# Fitting a nanobody to a bacterial nucleotidyltransferase domain

A surface that mixes hydrocarbon with charged and polar groups poses a chemical problem: a binder must displace water from it while making up for the hydrogen bonds that water supplied. The site here was such a surface, formed by helices and a neighboring strand of a bacterial polymerase beta nucleotidyltransferase domain-containing protein.

Target sequence: MDKSQALEKAIEYAALVSEKIKPQKIILYGSYVKGNWKEESDIDIAVIVNAIEGDFLDMEAMLYKLRRNIDDRIEPILLEENNDESGFLNEILEHGQIIYSA

Starting nanobody: EVQLVESGGGLVQPGGSLTLSCAASGFTFDDYTMAWYRQAPGKKRELVAAIFPNGNAFYMDSVKGRFTISRDNAKNSVYLQMNSLRAEDTAVYYCARFELGDDNTRSWGQGTLVTVSS

Structure prediction before any mutation:
């Protein structure tokens, strides 16, 4: 899948996720942003929320359920805006491609 | 019944401009992400631009900087302003509503032809 096709899938996913939860940002990262994707590469998407409401595992399960209608290569990760112990959120914000912003 | 009606297509010279319109009815327009797609002869239909309910827009690289998508929620309408048109922009342009929830069936209009020719 080329970058244009991956972006189309990411936009479709962002539309669906933004309806079901209220994210602050949805960001494409990984190989499609870095330019080193392969045919089998995952579409890596960060869903950034202000706070995880309810059960974290239920929210993650919903994100994986929503990809079923779009593309199984979508790999979502749920992140809290104010919780970046590893620096991973900051890396995504600095180098990722913003698809959706509240 | 969902209806999407595109208009504004026509013949323009390279470097020219054109505004496409899409009138929507039969659904709660404000809740949906809307998009423009295009299909050139012998090619697959491709995404051009999308606009979220909050007004944020996303553009494919081939049109970024030249095309502007907008929406008017009061008129249930989506627009595509096309500037600096090129021959490769020649296509039938389609308005689309992204389907939400468990039914991922996309609704399409009938399309409007844009021809960019000397």
């Amino acid at each position: 899948m080329d970058k244009s096709q991956a972006l189309e899938k990411a936009i479709e996913y962002a539309a669906l996720v933004s309806e079901k939860i209220k994210p602050q940002k949805i960001i494409l990262y990984g190989s499609y942003v870095k330019g080193n994707w392969k045919e089998e590469s995952d579409i890596d998407i960060a869903v950034i929320v202000n706070a995880i409401e309810g059960d974290f595992l239920d929210m993650e399960a919903m994100l994986y359920k929503l990809r079923r209608n779009i593309d199984d290569r979508i790999e979502p990760i749920l992140l809290e805006e104010n919780n970046d112990e590893s620096g991973f959120l900051n890396e995504i914000l600095e180098h990722g491609q913003i698809i959706y912003s509240a | 019944e969902v209806q999407l009606v595109e208009s504004g297509g026509g013949l323009v010279q390279p470097g020219g401009s054109l505004t496409l319109s899409c009138a929507a009815s039969g659904f709660t327009f404000d809740d949906y992400t809307m998009a423009w797609y295009r299909q050139a002869p012998g090619k697959k239909r491709e995404l051009v631009a999308a606009i979220f309910p909050n007004g944020n827009a996303f553009y494919m690289d081939s049109v970024k900087g030249r095309f502007t998508i907008s929406r008017d929620n009061a008129k249930n309408s989506v627009y595509l302003q096309m500037n600096s048109l090129r021959a490769e922009d020649t296509a039938v342009y389609y308005c689309a509503r992204f389907e939400l929830g468990d039914d991922n069936t996309r609704s399409w209009g009938q399309g409007t032809l844009v021809t960019v020719s000397s």

All structures and outcomes below were computed, and no affinity was measured. Residues were numbered sequentially along each chain, without an antibody numbering scheme. Each design was built from the best design so far, initially the starting nanobody, and compared with it.

## 1. N54W

Placed in the starting nanobody, N54W was predicted to be unfavorable to binding. N54, in the second binding loop (CDR2), had hydrogen-bonded to the backbone of target S101. The variant could not be placed reliably, perhaps because a bulky indole was a poor substitute for a small amide there.

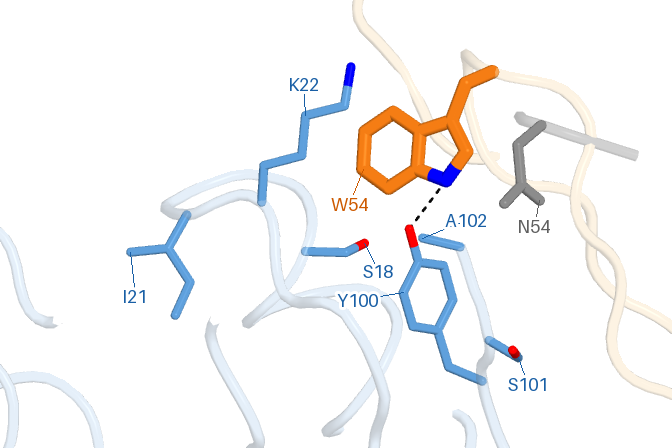
N54W near target S18, I21, K22 and Y100 to A102, with the old side chain gray, the new one orange and target residues blue. Here and below, any dashes link polar atoms that lie close in one sampled model; the text follows the consensus of the predictions, so the two can differ.

## 2. T33R and F58L

Pairing T33R with F58L left the predicted advantage with the best design so far. T33 in CDR1 had rested against target A15, while F58 in CDR2 had covered target L7, I11 and I99. No dependable binding arrangement emerged, and this design alone could not separate the two swaps.

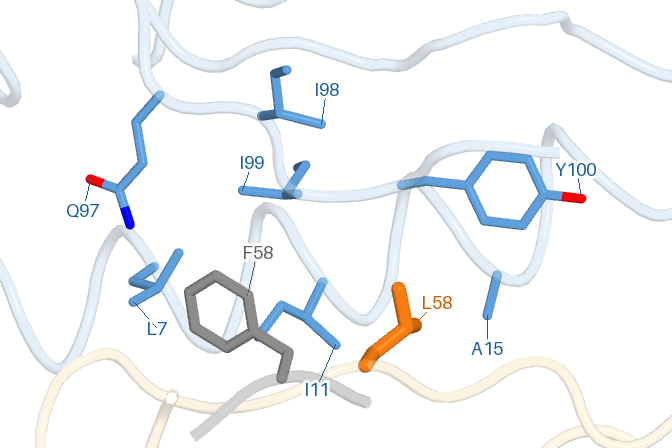
The F58L swap of this pair, near target L7, I11, A15 and Q97 to Y100.

## 3. F58L

With F58L alone, predicted affinity stayed about level. Leucine kept the contacts with target I11 and I99 but lost L7, while binder D61 gained a salt bridge to target K3. The aromatic ring thus seemed dispensable, though the swap was not kept. This result implicated T33R in the previous loss, possibly because a long, charged arginine fitted poorly against target A15.

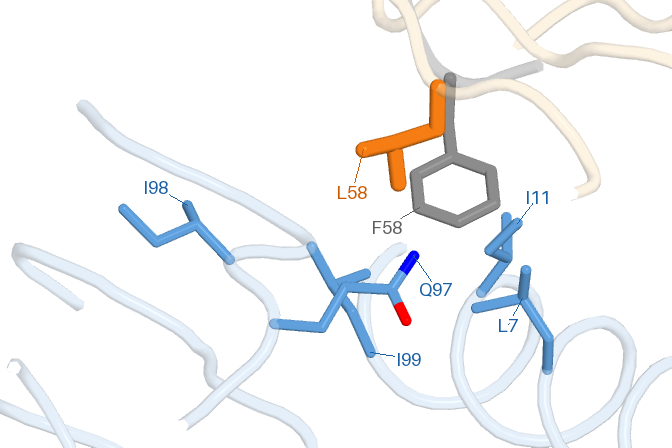
F58L beside target L7, I11 and Q97 to I99.

## 4. F98R

In the model, F98R appeared highly unfavorable to binding. F98 in CDR3 had lain across target I11, E12 and A15, and the variant had no trustworthy pose. Although arginine could in principle pair with target E12, the position probably needed a nonpolar face against the helix.

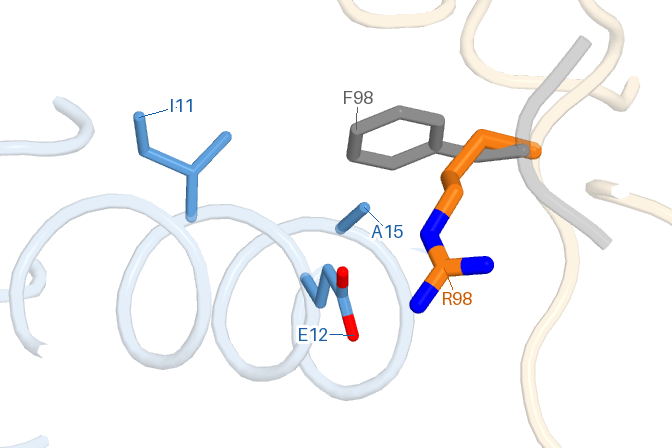
F98R beside target I11, E12 and A15.

## 5. N56D

N56D lost to the best design so far in predicted binding. N56 in CDR2 had hydrogen-bonded to the backbone of target S101, and the variant's placement was uncertain. Aspartate is similar in size to asparagine, so the likely costs were the added negative charge and the loss of a hydrogen-bond donor.

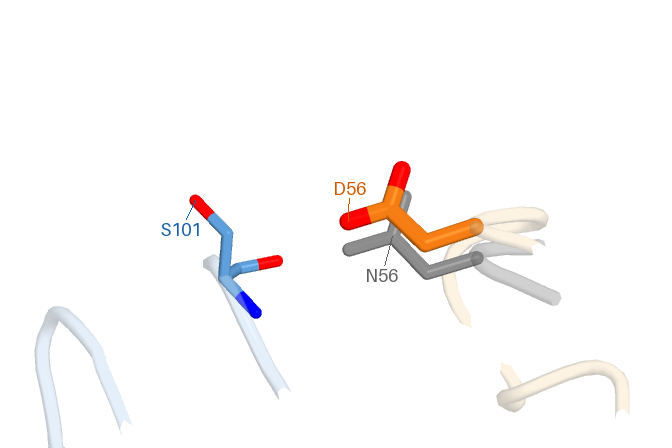
N56D beside target S101.

## 6. F52Y

For the F52Y variant, predicted affinity fell. F52 in CDR2 had nestled against target A14, A15 and Y100, between helix and strand. Tyrosine's extra hydroxyl may have been crowded or buried without a partner, but there was no reliable structure to confirm either.

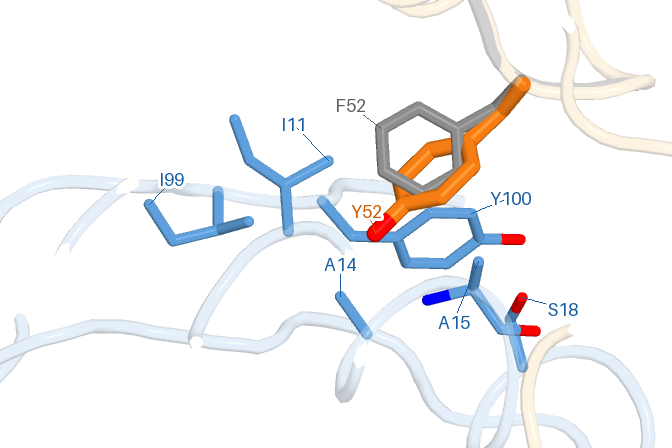
F52Y laid onto the earlier design's pose, near target I11, A14, A15, S18, I99 and Y100.

## 7. N104E

N104E seemed inconsequential for predicted binding and was not kept. N104 in CDR3 had touched target N69 and hydrogen-bonded to its backbone, whereas glutamate made no lasting contact. That interaction apparently contributed little.

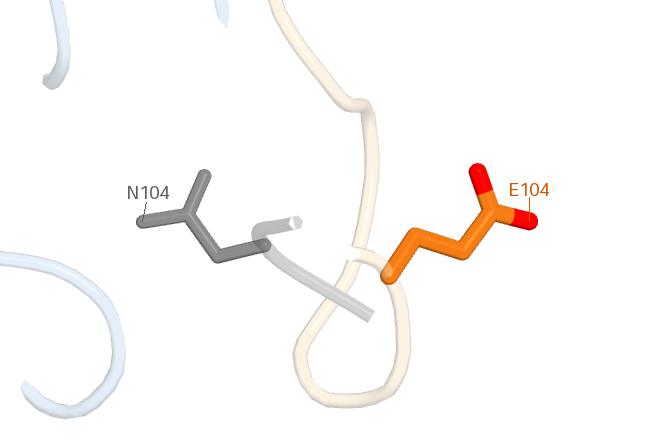
N104E with the old binder laid onto the new pose and no target residue close enough to draw.

## 8. F52Y and R106K

Against the combination of F52Y and R106K, the best design so far held the predicted advantage. Binder F52 had sat between the target's helix and strand, and R106 in CDR3 had formed a salt bridge with target E12. The variant could not be positioned with confidence. Since F52Y alone had caused a similar loss, the result said little about R106K.

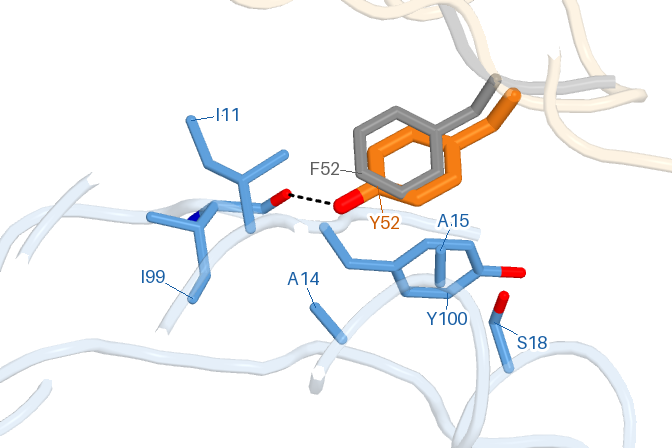
The F52Y swap of this pair, near target I11, A14, A15, S18, I99 and Y100.

## 9. F58W

With F58W, computed affinity dropped. Binder F58 had fitted against target L7, I11 and I99, but the tryptophan variant found no convincing placement. Because the smaller leucine had been tolerated, excess bulk was a plausible cause.

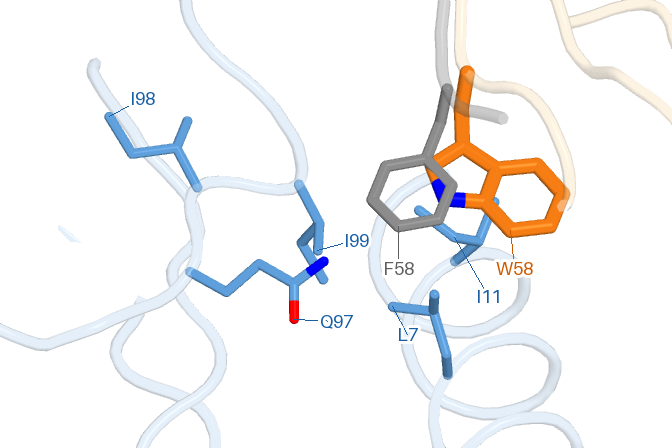
F58W beside target L7, I11 and Q97 to I99.

## 10. F52K

F52K was predicted to be strongly unfavorable to binding. The swap removed the ring that had contacted target A14, A15 and Y100, and no clear binding arrangement remained. Burying a charge on this largely nonpolar patch probably cost even more than accommodating tyrosine's hydroxyl.

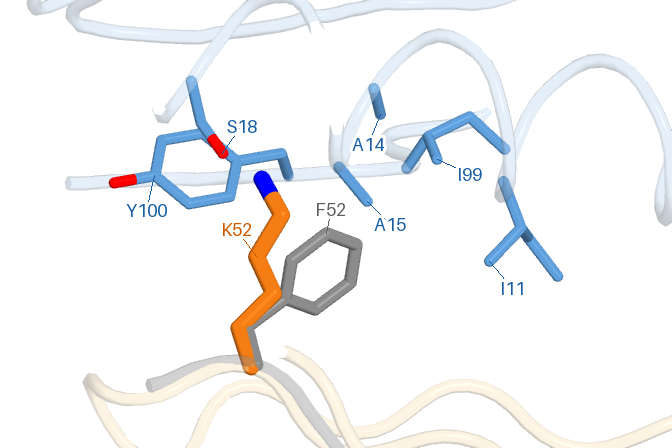
F52K laid onto the earlier design's pose, near target I11, A14, A15, S18, I99 and Y100.

## 11. F58N

F58N gave the variant a large predicted advantage over the best design so far and was carried forward. Asparagine gave up the contact with target L7, kept those with I11 and I99, and added a hydrogen bond to the I99 backbone. Binder F52 also gained contact with target I99.

Backbone groups along a strand can offer polar partners even among hydrophobic side chains. The small amide probably satisfied one that the side chains of phenylalanine, leucine and tryptophan could not use well.

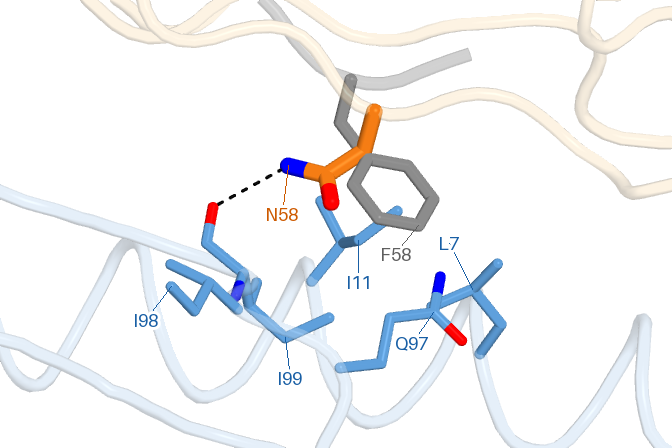
F58N beside target L7, I11 and Q97 to I99.

## 12. N104K

For the N104K variant, expected affinity stayed roughly level, and the swap was set aside. By now binder N104 only grazed target E12 and N69, and lysine merely brushed N69. With either charge tolerated, this position appeared peripheral.

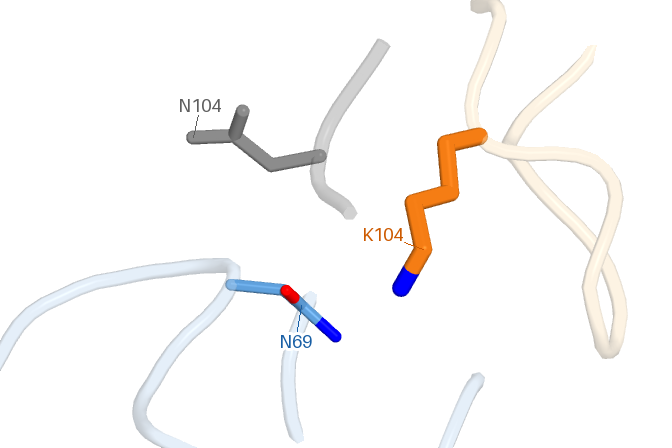
N104K near target N69, with the old binder laid onto the new pose.

## 13. F52I and N58F

Together, F52I and N58F appeared unfavorable to modelled binding and were not kept. The nanobody shifted: I52 now lay against target A15, S18 and E19, while F58 met A14, A15, S18 and Y100, partly taking over the former site of binder F52.

The hydrogen bonds from binder positions 54, 56 and 58 to the target strand disappeared, as did the contact of binder F98 with target I11. New hydrogen bonds from binder T33, Y37 and L47 to target E19, E12 and E8, respectively, apparently did not compensate. Neither swap could be blamed alone for the shift.

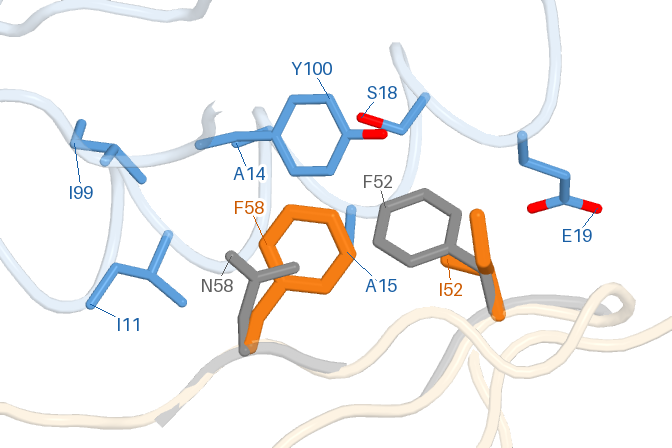
F52I and N58F near target I11, A14, A15, S18, E19, I99 and Y100, with the old binder laid onto the new pose.

## 14. D103T and N104S

D103T with N104S took the predicted advantage from the best design so far, and both CDR3 swaps were carried forward. Binder D103 had scarcely reached target N69. T103 instead hydrogen-bonded to the backbone of target E12 and settled against E12, A15 and L16, a setting suited to threonine's hydroxyl and methyl groups.

Binder S104, like the asparagine before it, only skimmed target E12 and N69. The contacts pointed toward T103 as the source of the gain, but no design isolated it.

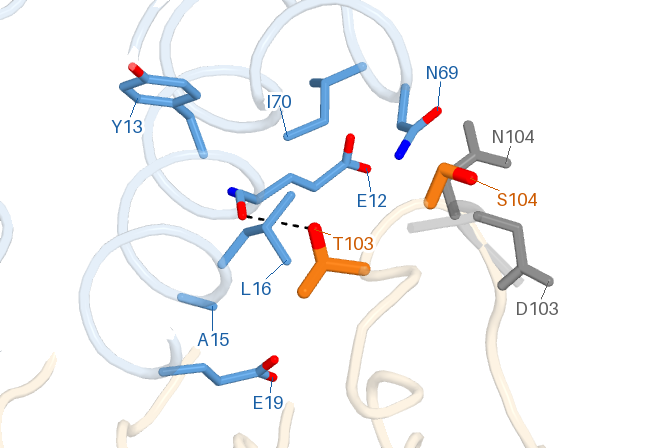
D103T and N104S near target E12, A15, L16 and N69, with the old binder laid onto the new pose.

## 15. R106K

With R106K, predicted affinity rose, and the swap was kept. Arginine had leaned on target E12 and formed salt bridges with both E8 and E12, whereas lysine retained only the bridge to E12. These contacts did not explain the gain. The same swap had accompanied F52Y in design 8, a reminder that a losing pair can contain a swap that helps in another setting.

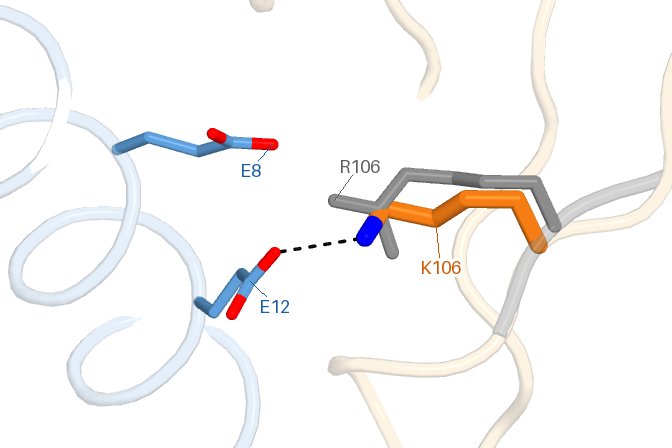
R106K beside target E8 and E12.

## 16. G101D

G101D seemed to make little difference to predicted binding and was not kept. The backbone of G101 in CDR3 had hydrogen-bonded to target E19. Aspartate instead formed a salt bridge with target K20, while binder L100 lost its contact with E19. The gain and losses may have roughly cancelled.

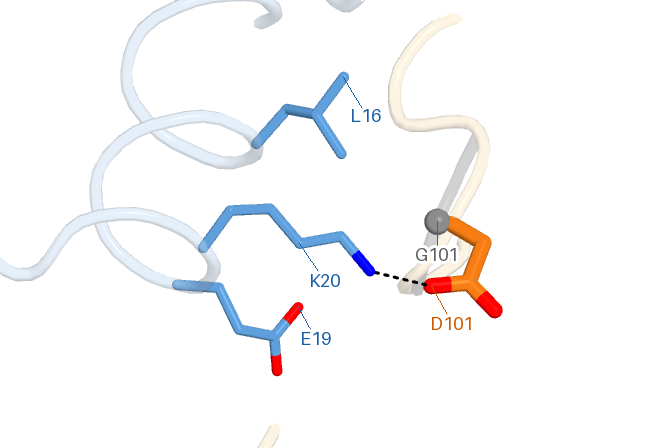
G101D beside target L16, E19 and K20.

## What this target wanted from a binder

The best overall was design 15, which carried F58N, D103T, N104S and R106K. It had a confidently modelled interface and was predicted to bind far better than the start.

Final sequence: EVQLVESGGGLVQPGGSLTLSCAASGFTFDDYTMAWYRQAPGKKRELVAAIFPNGNANYMDSVKGRFTISRDNAKNSVYLQMNSLRAEDTAVYYCARFELGDTSTKSWGQGTLVTVSS

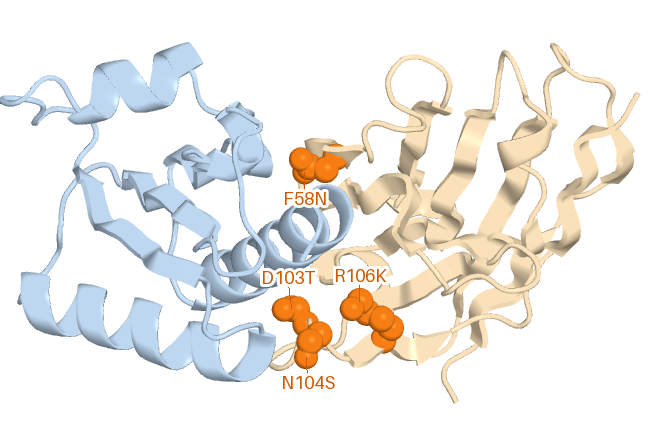
The final complex, with the target pale blue, the binder pale orange and the side chains that differ from the start as orange spheres.

The predictions favored a nonpolar center, with binder F52 between the target's helix and strand and binder F98 against target I11 and E12. Along the strand they favored small, neutral amides: binder N54 and N56 bonded to the backbone of target S101, and binder N58 to that of target I99.

In CDR3, the preferred design set T103 against the helix and K106 opposite target E12, while binder L100 and G101 met target E19. Position 104 was permissive, although its serine reached the backbone of target N69 in the final model. The framework added untested contacts, from Y37 and L47 to target E8, from M60 to target S4 and L7, and from D61 to target K3.

The predictions disfavored a positive charge at binder position 52 or 98 most strongly. They also weighed against tyrosine at 52, tryptophan at 54 or 58, aspartate at 56 and probably arginine at 33. Overall, they favored keeping the two central phenylalanines and flanking them with compact polar side chains able to reach the target's backbone.